The starting design is an 84-residue minibinder for an NADH:ubiquinone oxidoreductase 30kDa subunit domain-containing protein from unclassified Elusimicrobiota. All structures and binding effects here, however plausible, are computed and not measured.

Target sequence, possibly a single domain: MSEFAKEEKVKSEIEAKFGGAVSNALVQRKNRVWLDLAPEKLPELMAWLKAAGYNHLATVTGFDEGENLGAYYHATDTRIIITVKVKTPRSNPVLPSVLKSFPGAVSYELELQDMLGIKVDGLPAGLRRYPLDEDFPKDEYPLRKDWKVEEYIAKNPLFKPEAK

Starting binder: SFAERIRRYFREFMELMRKSSSPESRPLLERMLRLLRIIFEFDDDDDGDEPSEEEREALEEVLEDFRKVFLIFEARRRRYEARQ

Here is the predicted structure of the unmutated complex.
Amino acid sequence: MSEFAKEEKVKSEIEAKFGGAVSNALVQRKNRVWLDLAPEKLPELMAWLKAAGYNHLATVTGFDEGENLGAYYHATDTRIIITVKVKTPRSNPVLPSVLKSFPGAVSYELELQDMLGIKVDGLPAGLRRYPLDEDFPKDEYPLRKDWKVEEYIAKNPLFKPEAK
Amino acid sequence: SFAERIRRYFREFMELMRKSSSPESRPLLERMLRLLRIIFEFDDDDDGDEPSEEEREALEEVLEDFRKVFLIFEARRRRYEARQ
């Protein structure tokens, strides 16, 4: 058995189960498996990961790569971290919710909506925005590459960051 | 250097936590710290596991996002205090 036998086994099981929906799957290094996933399969893969013992969702990280927005989902069994990358078109950014498998992900998913403007389909109705408060402009998404924090600060003259 | 950038962001993070203590900002900052830990996780007996190029690129995005989050929450904290 190779030193990374468990990592290679879970990678192969994911590839076998999800087929063409998975791409760029690899054992990045010890205890790390990375893969890209077609976003419509995200709820199914996350359910599979939980059933396979990766039942802790350590974090979700949103990103902007221009024509696409997206997120990384980091699920773990306390030793191996499986990182699932999904993308959605910037012109109509939608990702499905993983709350059915990871109910503690609600704040991560709200962050995707607030900070990047990615609609998360399947969130309960009536949730308050998070982490930005209600008077933050609703048409601004701070983690997008075209949003300029310096312009935001200039419009809010009570605060100036300390100069170096 | 990359190490110097990490130390600078860590120092700024600790100053933010000391100054602000805002309940709204802490969970987001803690999630960013968890991603740093995920990317730079070391075995107890091996501190030389180098992150991949993809992990380094993801980290650069997280560090820039950390800077934005820090400045946004600082600006909002100052505005709240000015209304007192």
């Amino acid at each position: 058995m190779s030193e990374f036998a468990k990592e290679e086994k879970v990678k192969s099981e994911i590839e076998a189960k999800f087929g063409g929906a998975v791409s760029n799957a690899l054992v990045q290094r010890k205890n790390r498996v990375w893969l890209d996933l077609a976003p419509e399969k995200l709820p199914e893969l996350m359910a599979w990961l939980k059933a396979a013992g990766y039942n802790h969702l350590a974090t979700v990280t949103g990103f902007d790569e221009g024509e696409n927005l997206g997120a990384y989902y980091h699920a773990t069994d306390t030793r191996i971290i499986i990182t699932v990358k999904v993308k959605t078109p910037r012109s109509n950014p939608v990702l499905p919710s993983v709350l059915k498998s990871f109910p503690g992900a609600v704040s991560y998913e709200l962050e995707l909506q607030d900070m990047l403007g990615i609609k998360v389909d399947g969130l309960p109705a009536g949730l308050r925005r998070y982490p930005l408060d209600e008077d933050f402009p609703k048409d601004e998404y701070p983690l997008r590459k075209d949003w300029k924090v310096e312009e935001y600060i200039a419009k809010n003259p009570l605060f100036k960051p300390e100069a170096k | 250097s990359f190490a110097e950038r990490i130390r600078r962001y860590f120092r700024e993070f600790m100053e933010l936590m000391r100054k602000s203590s805002s309940p709204e900002s802490r969970p987001l900052l803690e999630r960013m710290l968890r991603l740093l830990r995920i990317i730079f996780e070391f075995d107890d007996d091996d501190d030389g596991d180098e992150p991949s190029e993809e992990e380094r690129e993801a980290l650069e995005e997280v560090l820039e996002d950390f800077r934005k989050v820090f400045l946004i929450f600082e600006a909002r904290r100052r505005r709240y205090e000015a209304r007192q």

The binder rests on two helices. In helix 2, L35 lies against target strand residue T61, and R31 forms a salt bridge with target E111. Helix 3 runs from E55, paired with target R29, past I72, which sits against target P142 and W147, to R76, paired with target D133 and D135. Each variant is compared with the parent sequence, the best design up to that point.

Consider F73W+R76L. Does it raise, lower, or preserve binding to the target?

Prediction: It lowers binding, and the parent sequence stays. In the parent's helix 3, F73 only grazes target P131, while R76 pairs with target D133 and D135, lies against F136 and hydrogen-bonds to Y152. Leucine cannot supply that charge, and tryptophan adds bulk. Either could matter, but the variant cannot be placed reliably enough to read its contacts.

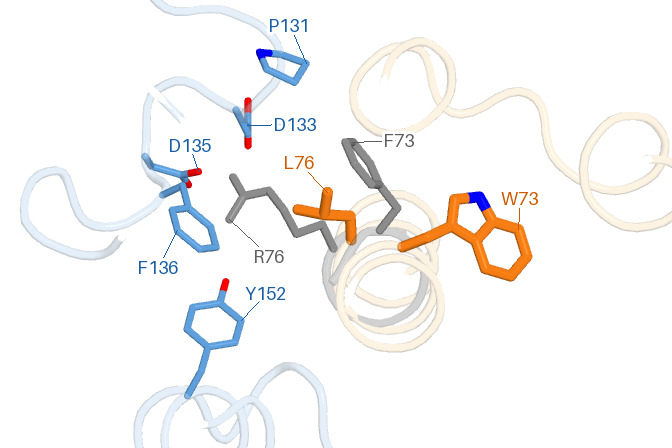
F73W+R76L near target P131, D133, D135, F136 and Y152, with old side chains gray, new ones orange and target residues blue. Here and below, any dashes link polar atoms that lie close in one sampled model; only those that persist from model to model count as bonds in the text.

What is the binding consequence of L35K?

Prediction: Binding is about the same, so the substitution is not kept. Lysine retains leucine's contact with target T61, adds T59 and forms a salt bridge with E111. Elsewhere, binder S52 loses its hydrogen bond to target Q28 while binder E55 gains one. The new charge pair brings no clear net benefit in this setting.

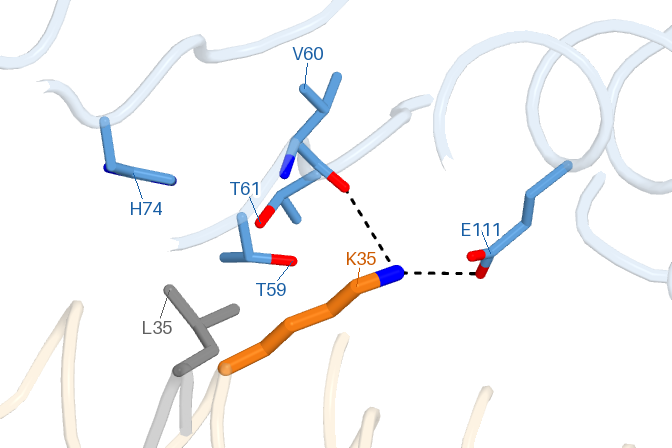
L35K near target T59, T61 and E111.

What verdict would you give R67E for binding the target?

Prediction: Neutral, and the parent sequence stands. Reversing this helix 3 charge removes a salt bridge with target E150 and leaves the glutamate without a stable partner. That bridge therefore seems to contribute little.

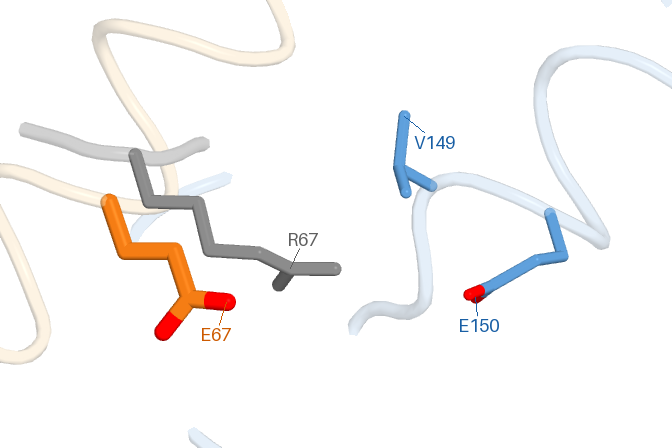
R67E near target V149 and E150.

Could R67E+E74L give the binder a tighter hold?

Prediction: No, the hold stays similar, and neither substitution is kept. The bridge to target E150 is lost again, and L74 only brushes target F159, which the glutamate lay against. The binder shifts: its R34 meets target Y108, while its I38 and I39 lose backbone hydrogen bonds to target R32 and R29. These exchanges appear to balance.

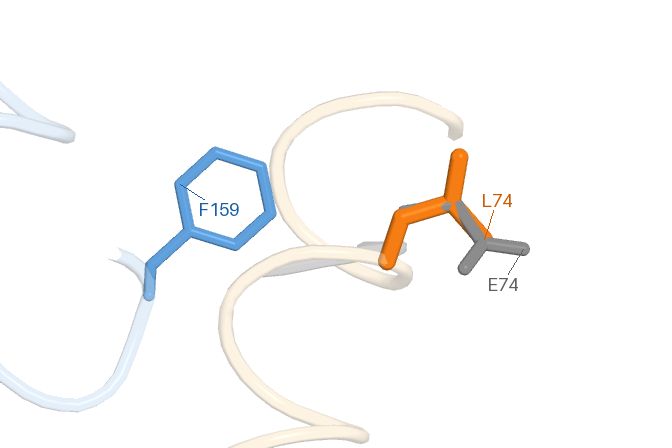
E74L beside target F159.

How would I38D change the binder's engagement with the target?

Prediction: Engagement is essentially unchanged, and the parent sequence remains. This helix 2 position trades a backbone hydrogen bond to target R32 for a hydrogen bond to target T61. Binder P27 gains contact with target Y130 and P131, but binder E41 loses its salt bridge with target R32. One polar arrangement seems to serve as well as the other.

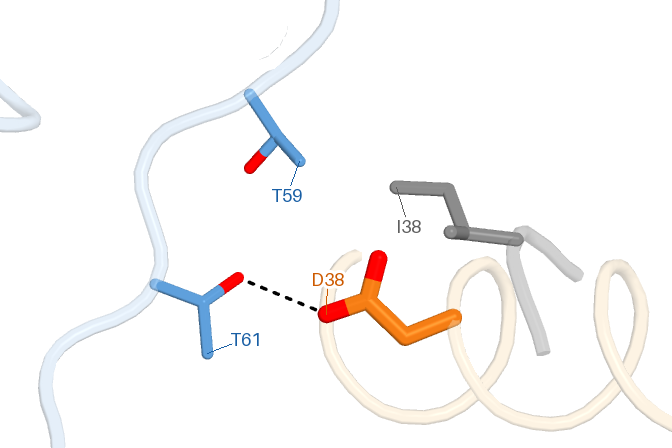
I38D near target T59 and T61, with the old binder overlaid on the new pose.

Is R34Y+A75H an improvement over the parent sequence?

Prediction: Yes, and it becomes the new parent. In helix 2, R34 scarcely reached target A58, whereas tyrosine lies against A58 and T59. In helix 3, A75 only skimmed target Y152 and F159, whereas histidine meets I153 and L158 and hydrogen-bonds to the N156 backbone. Both rings plausibly fill underused space, but the binder also shifts, and their contributions cannot be separated.

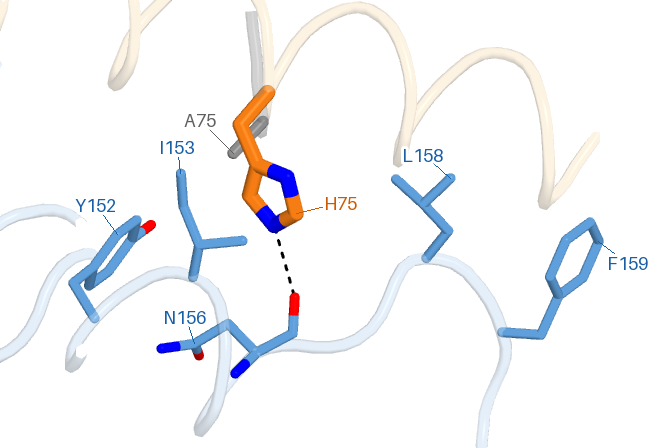
A75H near target Y152, I153, N156, L158 and F159.

Does I72L raise, lower, or preserve binding?

Prediction: It raises binding and is carried forward. Isoleucine at this helix 3 position touches target P142 and W147. Leucine keeps both and adds target F136 and Y152, which neighbouring binder H75 now also meets. The two side chains have the same size, so the likely explanation is shape: branching farther from the backbone suits this aromatic pocket.

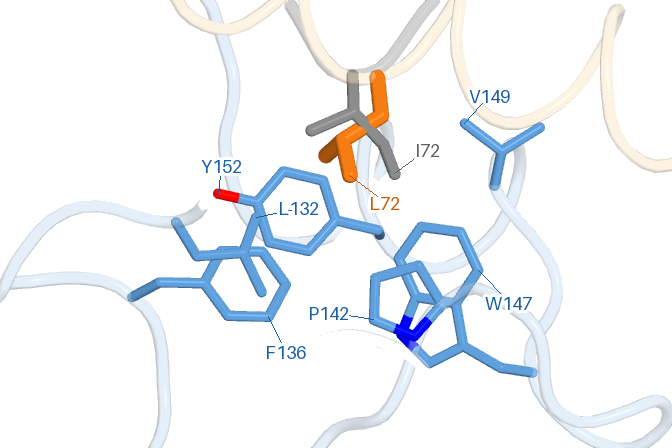
I72L among target F136, P142, W147 and Y152.

Summarise the binding consequence of P27V+H75Y.

Prediction: Reduced binding, so the parent sequence is retained. Binder position 27, in helix 2, only grazes target Y130 as either residue. Y75 preserves histidine's contacts with target Y152, I153, L158 and the N156 backbone, and adds a hydrogen bond to the L158 backbone. These contacts do not explain the decline, and either substitution could be responsible.

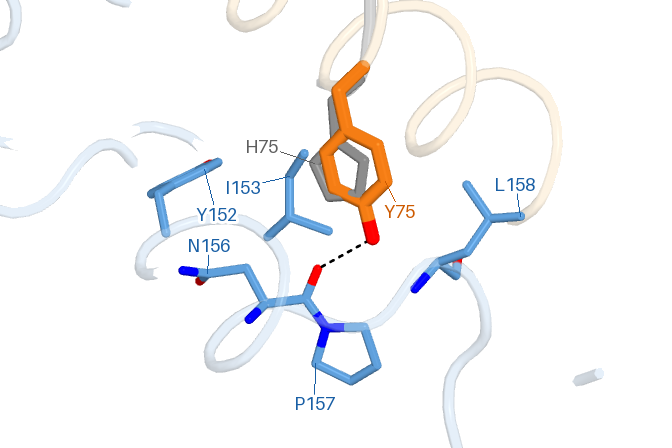
H75Y near target Y152, I153, N156 and L158.

What verdict would you give I38V+V69M?

Prediction: Favourable; binding goes up, and both substitutions join the parent sequence. V38 keeps the backbone hydrogen bond to target R32 but gives up isoleucine's contacts with target W34 and H74, the latter now met by binder I39. In helix 3, V69 hardly reached target M115 and L143, while methionine settles against both. A longer, flexible nonpolar chain plausibly suits that patch, though neither substitution is tested alone.

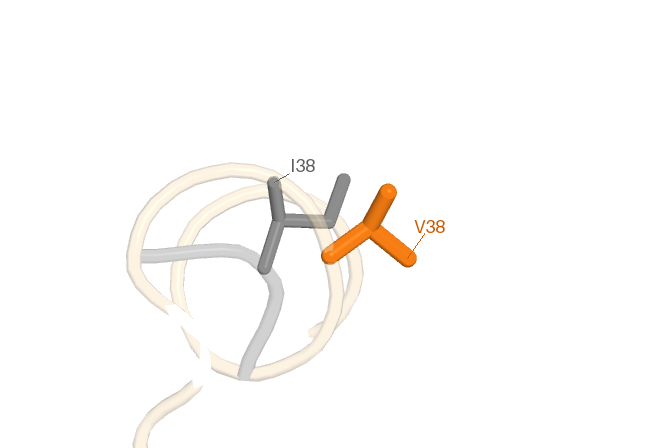
I38V, with the old binder overlaid on the new pose and no target residue close enough to draw.

Could F13M+D46E tighten the binder's hold?

Prediction: No, the hold is looser, and both are dropped. Neither binder position, 13 in helix 1 or 46 in the loop, has a lasting target contact before or after. Yet binder E41 loses its salt bridge with target R29, and binder S52 its hydrogen bond to target Q28. An indirect effect on the binder's fold or loop shape is possible.

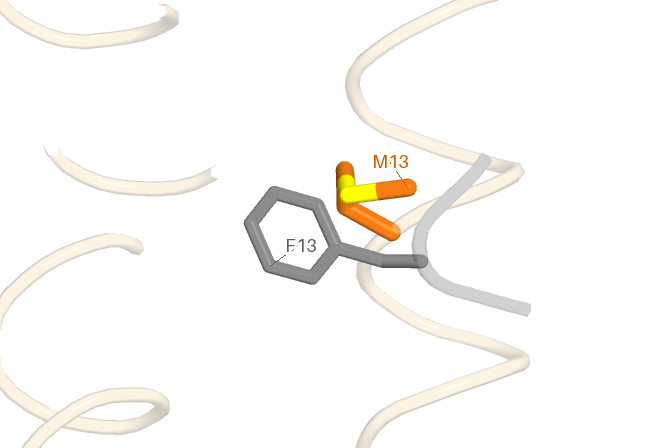
F13M, with no target residue close enough to draw.

How would L35K+E55Q change engagement with the target?

Prediction: It weakens engagement, and the parent sequence stays. Binder E55 lay against target Q28, R29 and W34 and formed a salt bridge with R29, but neutral glutamine holds none of these. K35 touches target T61 as leucine did, this time without pairing with E111. Since L35K alone was neutral earlier, the lost charge is the likelier cause, although that test used a different parent.

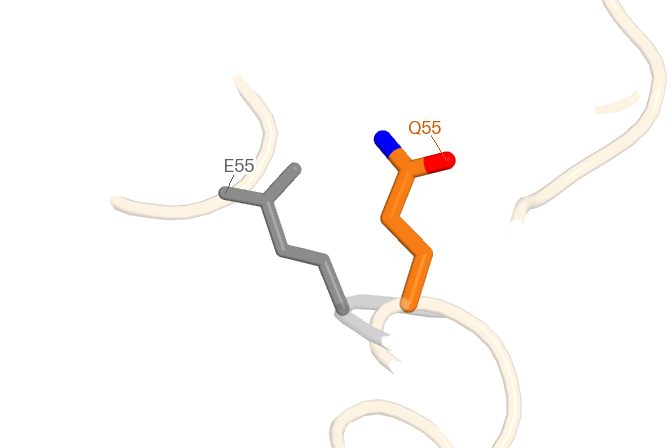
E55Q, with the old binder overlaid on the new pose and no target residue close enough to draw.

Is I39Q an improvement over the parent sequence?

Prediction: No, it is a step backward and is discarded. At the end of helix 2, isoleucine lay against target T59 and H74, and its backbone hydrogen-bonded to target R32. Glutamine meets only target W34, and binder V38 and F40 lose their backbone hydrogen bonds too. A polar side chain here seems to unsettle the whole stretch.

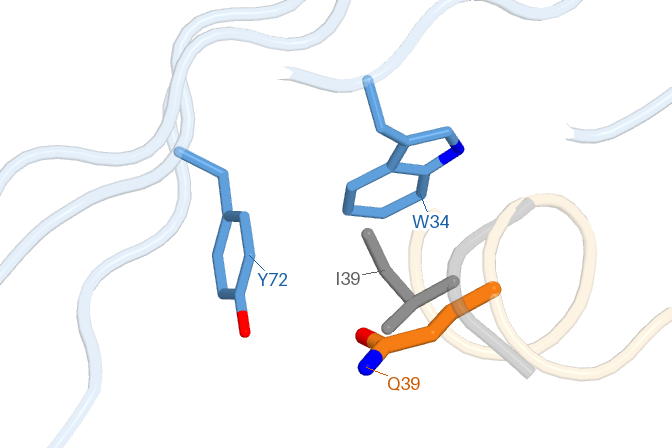
I39Q near target W34 and Y72, with the old binder overlaid on the new pose.

Consider L35K+D65N. Does binding rise, fall, or hold steady?

Prediction: It rises, and this variant becomes the parent sequence. Where leucine touched only target T61, lysine also hydrogen-bonds to T59 and the V60 backbone and pairs with E111. Its carbon chain can lie on the threonines while its amine satisfies polar partners. In helix 3, N65 keeps aspartate's contact with target L143 without carrying a charge beside that nonpolar residue. Given the earlier L35K variants, the gain may depend on D65N or on the accumulated substitutions.

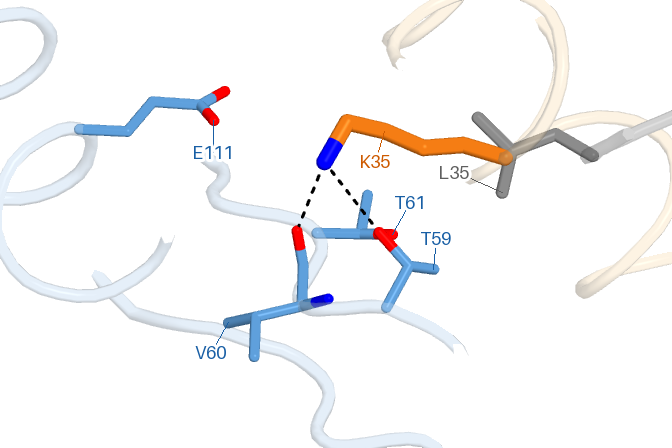
L35K near target T59, V60, T61 and E111.

What is the binding consequence of R31M+Y34V?

Prediction: Greatly reduced binding, so the parent sequence is kept. Binder R31 hydrogen-bonded to target S107, lay against Y108 and paired with E111. Methionine touches target E111, M115 and P131 but replaces neither polar interaction. Binder position 34 makes only glancing contact before and after, and binder E24 ends up near the like charges of target D133 and D135. Losing the arginine is a plausible cause, though Y34V may contribute.

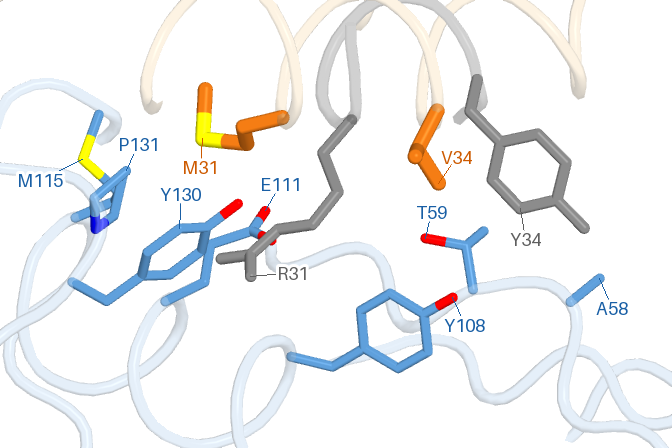
R31M+Y34V near target A58, T59, Y108, E111, M115 and P131, with the old binder overlaid on the new pose.

What verdict would you give I39V+R83I?

Prediction: Strongly unfavourable, and neither is adopted. V39 keeps the contact with target W34 that isoleucine has in this parent, adding H74 and a backbone hydrogen bond to R29. At the end of helix 3, R83 hydrogen-bonded to the backbone of target P157 and L158 and lay against F159 and K160. Isoleucine, shorter and nonpolar, loses all of this, and binder E61 also loses its bridge to target K145. The contacts point toward R83I without isolating it.

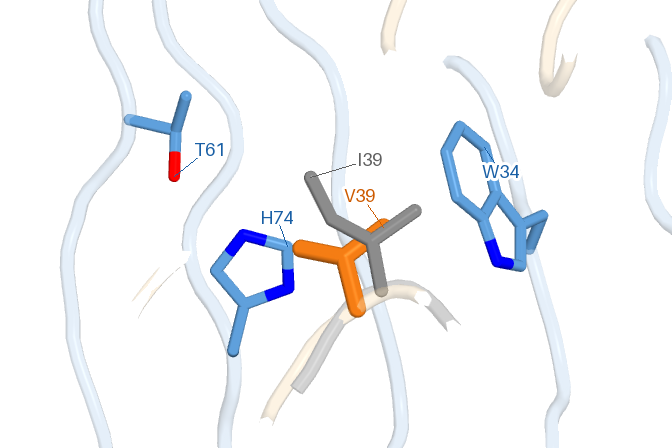
I39V near target W34, T61 and H74.

Could E54F give the binder a tighter hold?

Prediction: No, the hold is much looser, and the parent sequence stands. Early in helix 3, E54 lies against target W34 and pairs with K85, despite the nearby negative charge of D36. Phenylalanine keeps only the W34 contact, and binder F40 and E50 also lose contact with target R29. The salt bridge appears to be worth more than relief from the repulsion.

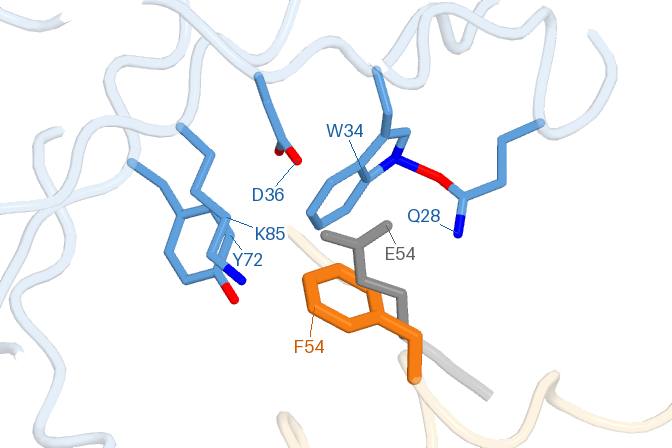
E54F near target W34, D36 and K85.

The best design overall carries R34Y+L35K+I38V+D65N+V69M+I72L+A75H. It is predicted to bind far better than the starting design, with a confidently modelled interface.

Final binder: SFAERIRRYFREFMELMRKSSSPESRPLLERMLYKLRVIFEFDDDDDGDEPSEEEREALEEVLENFRKMFLLFEHRRRRYEARQ

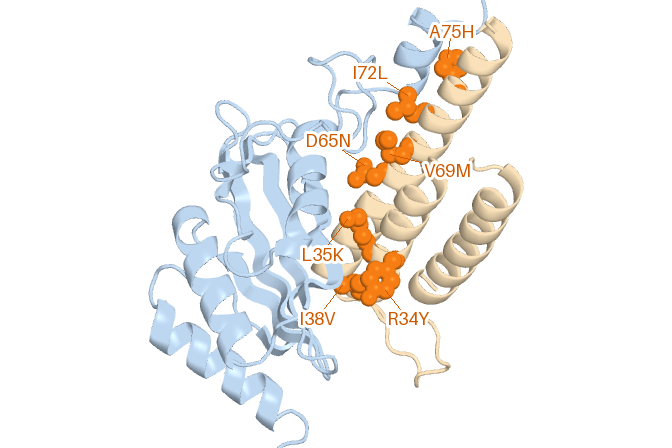
The final complex, with the target pale blue, the binder pale orange and side chains that differ from the start as orange spheres.

For this target, the predictions favour nonpolar contacts in the middle of helix 3 with well-placed charges around them. Binder position 72 suits leucine, in the pocket formed by target F136, P142, W147 and Y152. Methionine at binder 69 reaches target M115 and L143, and histidine at binder 75 meets target I153 and L158, though both arrived with other substitutions. Helix 2 appears to want positive side chains at 31 and, in the right setting, 35, facing target E111, along with a nonpolar residue at 39.

The predictions also favour keeping acidic binder residues at 54 and 55, for target K85 and R29. They likewise support arginine at binder 76, for target D133 and D135, and at binder 83, for the backbone of target P157 and L158. The changes to avoid are removing the charges at 31, 54, 55, 76 or 83 and making 39 polar, with the clearest evidence at 54 and 39, where single substitutions were tested. Not every charge pair is expected to matter, however, as the dispensable bridge from binder R67 to target E150 suggests.